Minibinder mutations against a DUF488 domain-containing protein

Target sequence: MFKIKRVYDTPSKDDGFRVLVDRIWPRGLSKETARIDLWLREIAPSAGLRKWFGHDPAKWPTFKTRYEKELDSKSALIEELLTLEKNYGIVTLVYGARDTEHNNAVVLKEYLETRKKGRSLNNCSSH

Starting binder sequence: SEEKALKEALSAFLRAMMLVVAELRRRVRRNKGSKGAKRKLKLLAKIDKRIDKASDIVDEFFQ

A model of the two together, with the target as the first chain:
Amino acid sequence: MFKIKRVYDTPSKDDGFRVLVDRIWPRGLSKETARIDLWLREIAPSAGLRKWFGHDPAKWPTFKTRYEKELDSKSALIEELLTLEKNYGIVTLVYGARDTEHNNAVVLKEYLETRKKGRSLNNCSSH
Amino acid sequence: SEEKALKEALSAFLRAMMLVVAELRRRVRRNKGSKGAKRKLKLLAKIDKRIDKASDIVDEFFQ
Repeated sequence: MFKIKRVYDTPSKDDGFRVLVDRIWPRGLSKETARIDLWLREIAPSAGLRKWFGHDPAKWPTFKTRYEKELDSKSALIEELLTLEKNYGIVTLVYGARDTEHNNAVVLKEYLETRKKGRSLNNCSSH
Repeated sequence: SEEKALKEALSAFLRAMMLVVAELRRRVRRNKGSKGAKRKLKLLAKIDKRIDKASDIVDEFFQ
């Protein structure tokens, strides 16, 4: 199971394995305080895409499409996250953004669920 | 390119180290009452910090 949670929200044992998916470390938090198990900065949107998006909701559909395209080139990282989910049962994708609906973790969670379903259906889409 | 493949290999090695540290940290946390648990957590944090620094250096080298 994949979950998403803002890094500033209180950690819970129900969060399972906690993965920070941002490029920039959150201000005012240590890994111990935030209970981050893995900082996977390489899965985060590129700096150019992040700067272009600038938290503008009008750009959300384009941001989602462009980030999904970036993830298409990161299959090794996607497989590592799927393996973590298999091993730990629950993986929580942790993010810093204030917008809980329009952020990189939302896109990544949807991408992972699609890949998990595609593996189950034995869909051989090329990557 | 050959350069991109080398960067990916270094990054993958560093990630593997982070995953081992993460598992060790979780095991120590499950046994917080054990002797030296606080010391072990501090040592793991030191390893983690050096892995993060190495990741920054790899990114800079291949910039």

All structures and mutation effects described here came from computation, not experiment.

The mutant E23I/R26H was predicted to be beneficial relative to the starting design. On the binder's first helix, E23 had hydrogen-bonded to target Y88, whereas I23 packed against target F17. H26 lay against target F17, D37 and Y88 as the arginine had, but lost a hydrogen bond to the G16 backbone and replaced the salt bridge to D37 with a hydrogen bond. Added nonpolar contact with F17 may have helped, although neither mutation was tested alone. This mutant became the parent.

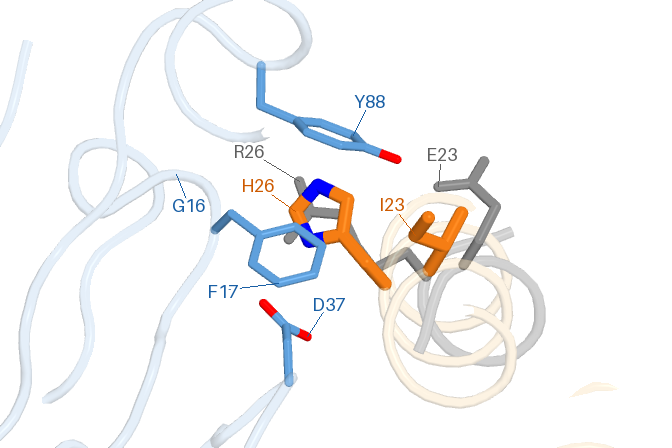
Binder mutations R26H and E23I beside target G16, F17, D37 and Y88, with old side chains gray, new ones orange and target residues blue. The close-ups each come from a single predicted structure, whose polar contacts are dashed; the text counts only contacts that most of the models share.

R15E/R29E was expected to reduce affinity greatly, and the parent was kept. Binder R15 had rested against target E42, while R29 had formed salt bridges with target E32 and D37 and hydrogen bonds to the K31 and I36 backbone. The mutant could not be placed reliably on the target, plausibly because both glutamates brought negative charge to acidic surroundings.

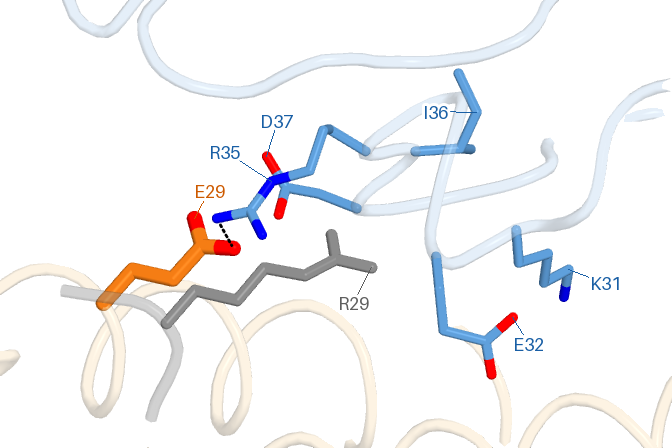
Binder R29E with target K31, E32, R35, I36 and D37.

For M18W/L19V/H26S, the prediction was strongly deleterious, and the mutations were dropped. In the parent, M18 only grazed target L38, L19 packed against target E80 and L84, and H26 against F17, D37 and Y88. No dependable complex emerged. The shorter valine and serine may have left gaps, or the tryptophan may have been too bulky.

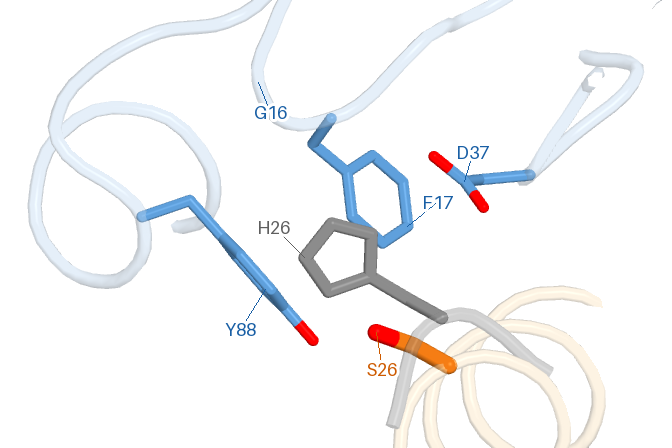
Binder H26S with target G16, F17, D37 and Y88.

L19F/R25F/D56E was predicted to be neutral, so the parent stayed. Binder F19 retained the leucine's contacts and also reached target L38 and L40. F25 packed against target K31, removing a close pairing of positive charges but also the arginine's hydrogen bond to the D37 backbone. On the second helix, E56 lost the aspartate's marginal contact with target R41. Gains and losses may have cancelled.

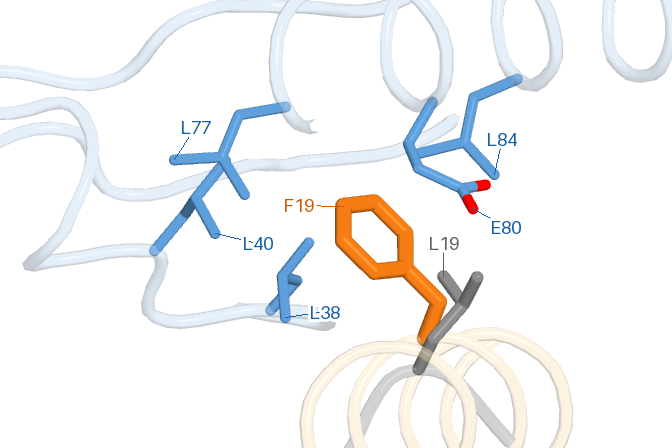
Binder L19F with target L38, L40, L77, E80 and L84.

A large reduction in affinity was expected for L19R/R25E, which was not kept and had no reliable binding geometry. Binder R19 would put a charge where leucine had packed against target L84. E25 might complement target K31, but it could not donate the arginine's hydrogen bond to the D37 backbone and would sit near that acidic residue.

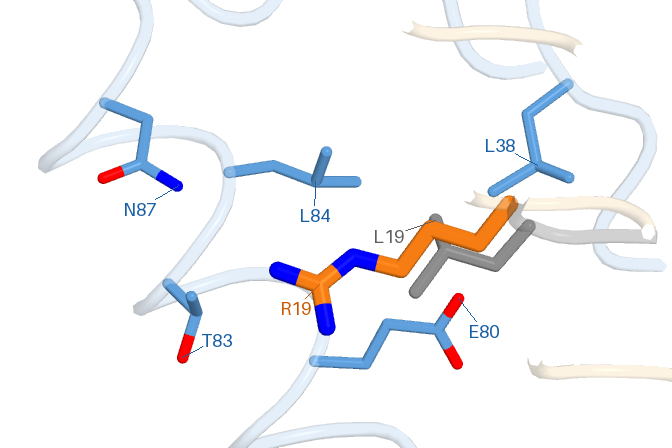
Binder L19R with target L38, E80, T83, L84 and N87.

H26R/D56T was predicted to be highly deleterious and was set aside. The restored binder arginine regained its salt bridge to target D37 and hydrogen bond to the G16 backbone, but lacked the histidine's contact with Y88. T56 hydrogen-bonded to target R41. Elsewhere, binder R15 gained a salt bridge to target E80, while L19 left target E80 and L84, and A22 left L38. The new polar contacts apparently did not compensate for the lost packing.

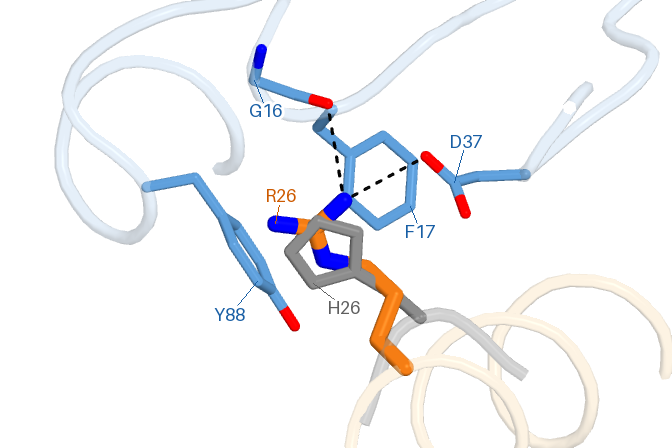
Binder H26R with target G16, F17, D37 and Y88.

The mutant A22V/I23L/R29D was expected to reduce affinity sharply, leaving the parent in place. Binder A22 had fitted against target F17 and L38, with I23 also on F17. The mutant's position on the target was uncertain. Valine may have crowded the alanine's site, and D29 would face the acidic target residues E32 and D37, but these effects could not be separated from that of I23L.

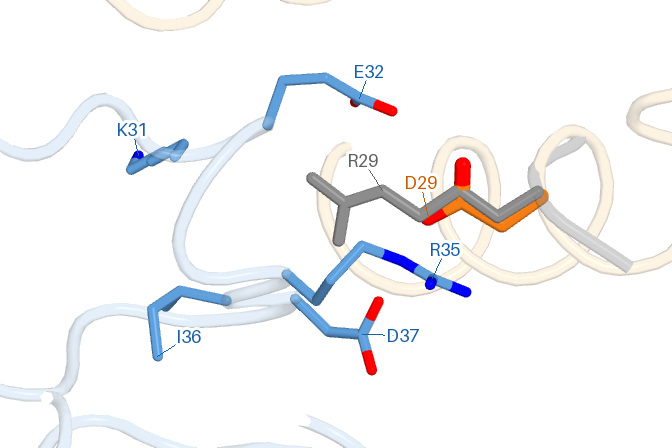
Binder R29D laid onto the parent's pose, with target K31, E32, R35, I36 and D37.

R15K/A22R/R25M was predicted to be very deleterious and was discarded. No convincing complex was obtained. K15 preserved the binder's positive charge near target E42, whereas M25 gave up the side chain that hydrogen-bonded to the target's D37 backbone. A22R seemed the most disruptive, since it put a long, charged side chain where a methyl group had met target F17 and L38.

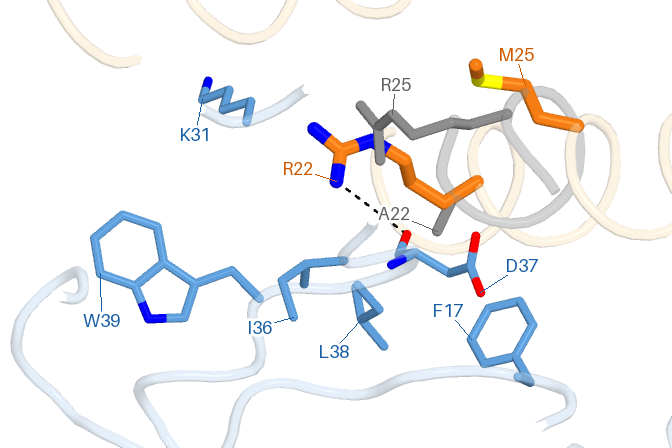
Binder A22R and R25M with target F17, K31, I36, D37, L38 and W39.

With L19N/L41R, affinity was expected to fall substantially, and the parent was retained. Binder N19 hydrogen-bonded to target E80 instead of packing against E80 and L84. On the binder's second helix, R41 formed a salt bridge with target E32, which the leucine had scarcely reached. Both mutations added polar interactions, so the result suggested that nonpolar packing at position 19 was worth more, though L41R might also have disturbed the binder itself.

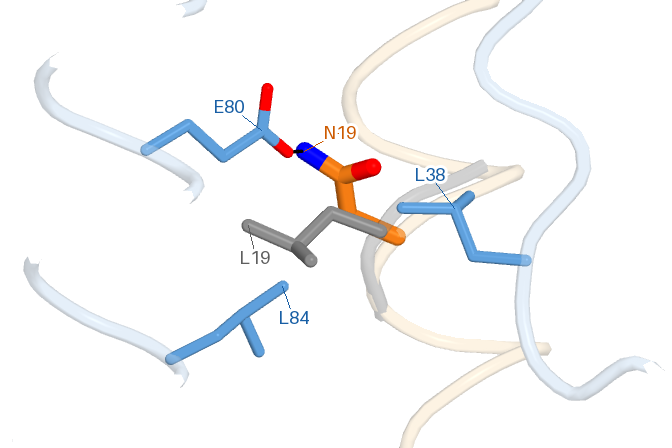
Binder L19N with target L38, E80 and L84.

R15E/R29M/K32R was predicted to be markedly deleterious and was not carried forward. Its binding mode was unresolved. Binder E15 would again lie near target E42, and M29 could not reproduce the arginine's salt bridges or side-chain hydrogen bonds to the target loop. Binder K32, itself in a loop, had made no consistent target contact, making its conservative replacement a less likely cause.

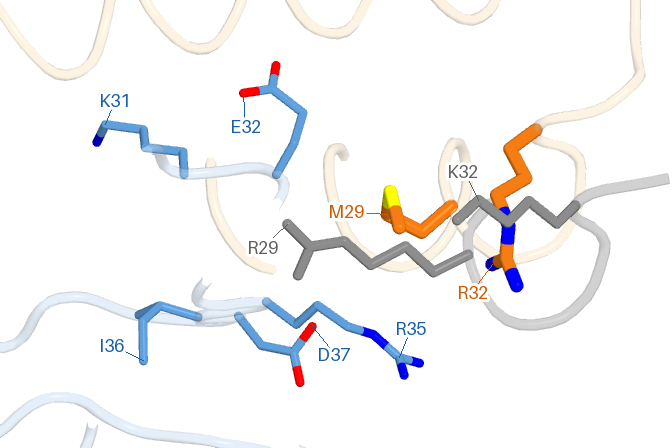
Binder R29M and K32R with target K31, E32, R35, I36 and D37.

The mutant L19F/I23W was expected to reduce affinity considerably and was dropped. Binder F19 reached target L38 and L40 and kept E80, but lost L84. W23 packed against and hydrogen-bonded to target Y88, abandoning the isoleucine's contact with F17. Because L19F had appeared in a neutral mutant, suspicion fell on the tryptophan, or on the pairing of large rings one helical turn apart.

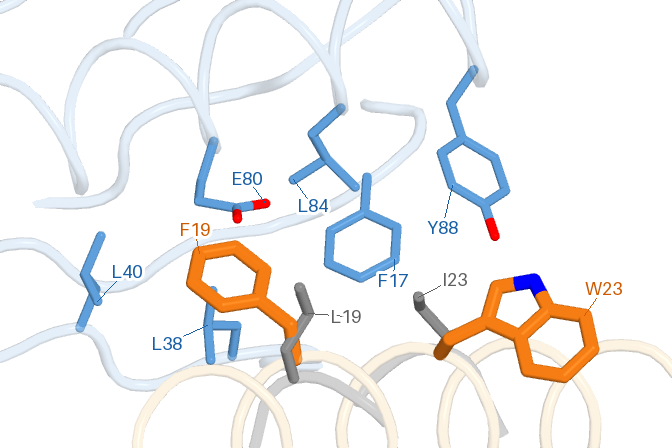
Binder L19F and I23W with target F17, L38, L40, E80, L84 and Y88.

A strongly deleterious effect was predicted for R15F/I23A, and the parent was unchanged. Binder F15 packed against target L40, L77 and E80 in place of the arginine's contact with E42. A23 made only glancing contact with target F17 and Y88, and binder D48 lost its salt bridge to target K31. The new packing at position 15 apparently could not offset these losses.

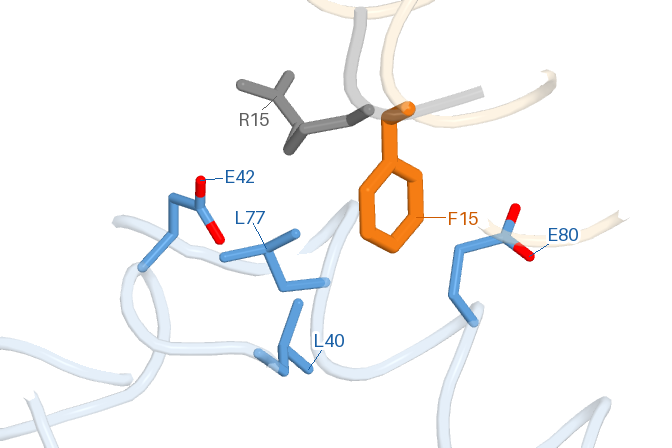
Binder R15F with target L40, E42, L77 and E80.

A22F/H26Y/K32R was expected to reduce affinity severely and was not adopted. The mutant found no well-defined position on the target. Binder A22 and H26 had both lain against target F17, so enlarging them together may have held the helix away from the surface. K32R changed a binder loop residue with no lasting target contact.

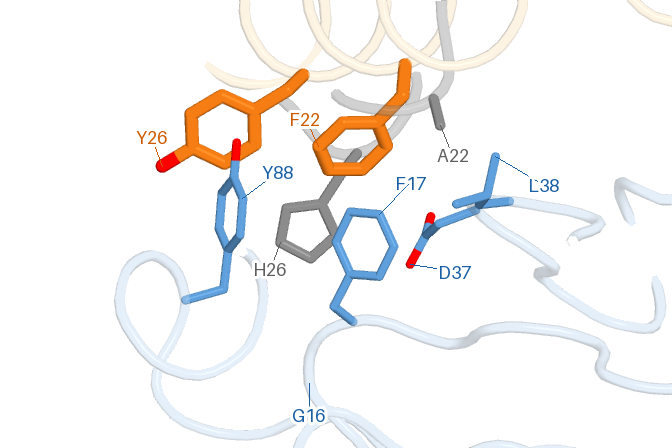
Binder A22F and H26Y with target G16, F17, D37, L38 and Y88.

M18R/S55F was expected to enhance affinity. Where binder M18 had only brushed target L38, R18 packed against it and formed a salt bridge with target E42. Arginine suits such a site because its aliphatic stem can cover a leucine while its charged tip reaches an acid. On the second helix, F55 lightly touched target E42, whereas the serine had no stable contact. The contacts pointed to M18R as the main contributor, but it was not isolated. This mutant became the parent.

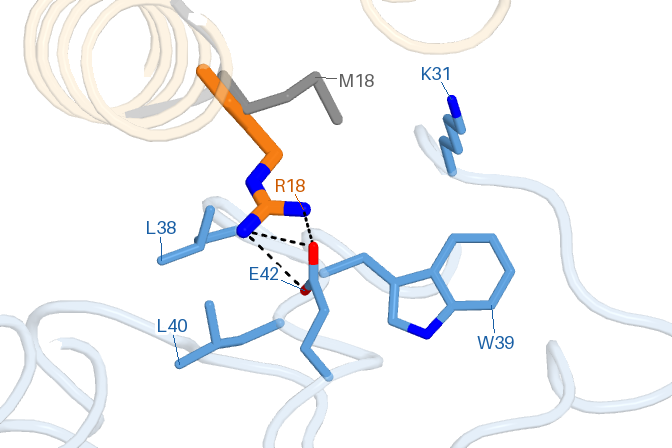
Binder M18R with target K31, L38, W39, L40 and E42.

V20T/I47M/D52E was predicted to be beneficial and replaced the parent in turn. Binder positions 20 and 47 had no persistent target contact before or after mutation, and E52 kept the aspartate's salt bridge to target R41. The contacts did not explain the gain. The longer glutamate may have reached R41 more comfortably, or the mutations may have adjusted the binder's own helices.

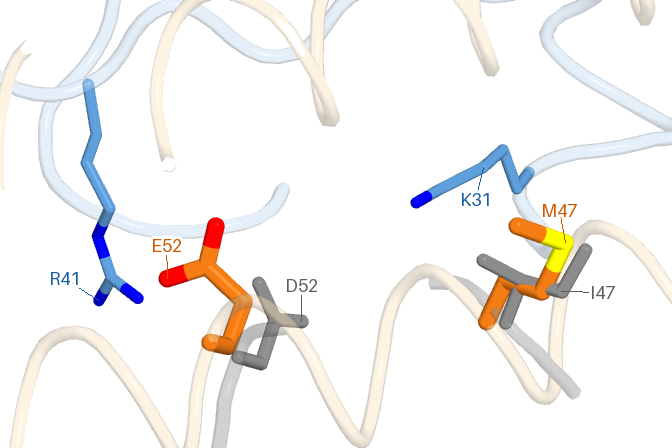
Binder D52E and I47M with target K31 and R41.

The prediction for R29N/K32P was neutral, and the parent was kept. Binder N29 hydrogen-bonded to target D37, giving up the arginine's salt bridges to E32 and D37 and its backbone hydrogen bonds, and binder D48 lost its salt bridge to target K31. However, both replaced residues had placed positive charge near target R35, as had binder R25 near K31, and these close approaches disappeared. P32 just touched R35. Relief of repulsion may have balanced the losses, and arginine was evidently not essential at position 29 in this context.

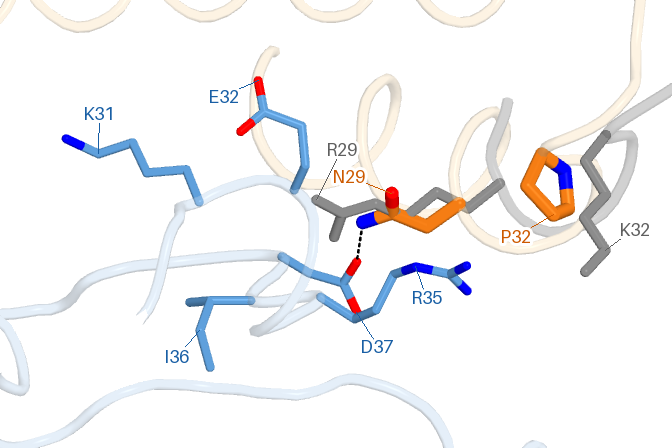
Binder R29N and K32P with target K31, E32, R35, I36 and D37.

The best design overall was M18R/V20T/E23I/R26H/I47M/D52E/S55F, which had a confidently modelled interface and was expected to have much higher affinity than the starting design.

Final binder sequence: SEEKALKEALSAFLRAMRLTVAILRHRVRRNKGSKGAKRKLKLLAKMDKRIEKAFDIVDEFFQ

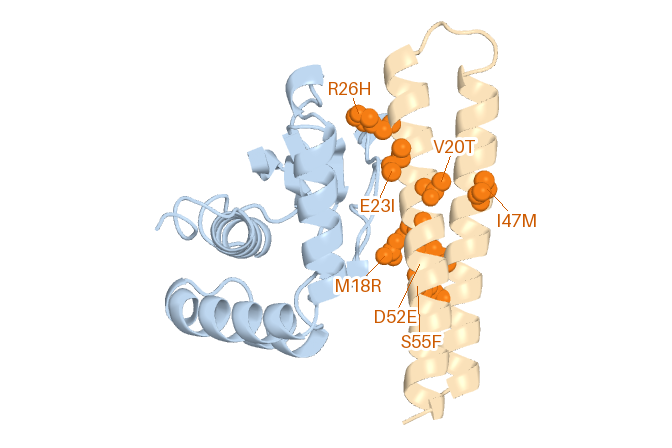
The final complex, with the target pale blue, the binder pale orange and side chains that differ from the start as orange spheres.

The predictions favored a binder whose first helix packed closely over target F17, L38, L84 and Y88. Binder position 19 suited a sizeable nonpolar residue, leucine or in one context phenylalanine. Position 22 suited the small alanine, position 23 an isoleucine against F17, and position 26 a histidine that touched F17 and Y88 while hydrogen-bonding to D37. Around this patch they favored complementary charges: binder R18 for target E42, D48 for K31 and E52 for R41. Position 29 suited a hydrogen-bond donor facing target D37, either arginine or, alongside P32, asparagine.

The predictions argued against polar or shorter residues at binder position 19, anything larger than alanine at 22, tryptophan or alanine at 23, and acids at 15, 25 or 29. Every mutant that replaced R15 also fared poorly, although that residue was not a main contact in the final design. Extra salt bridges did not rescue mutants that lost nonpolar packing. Since every mutant combined mutations, these preferences for individual positions remained inferences.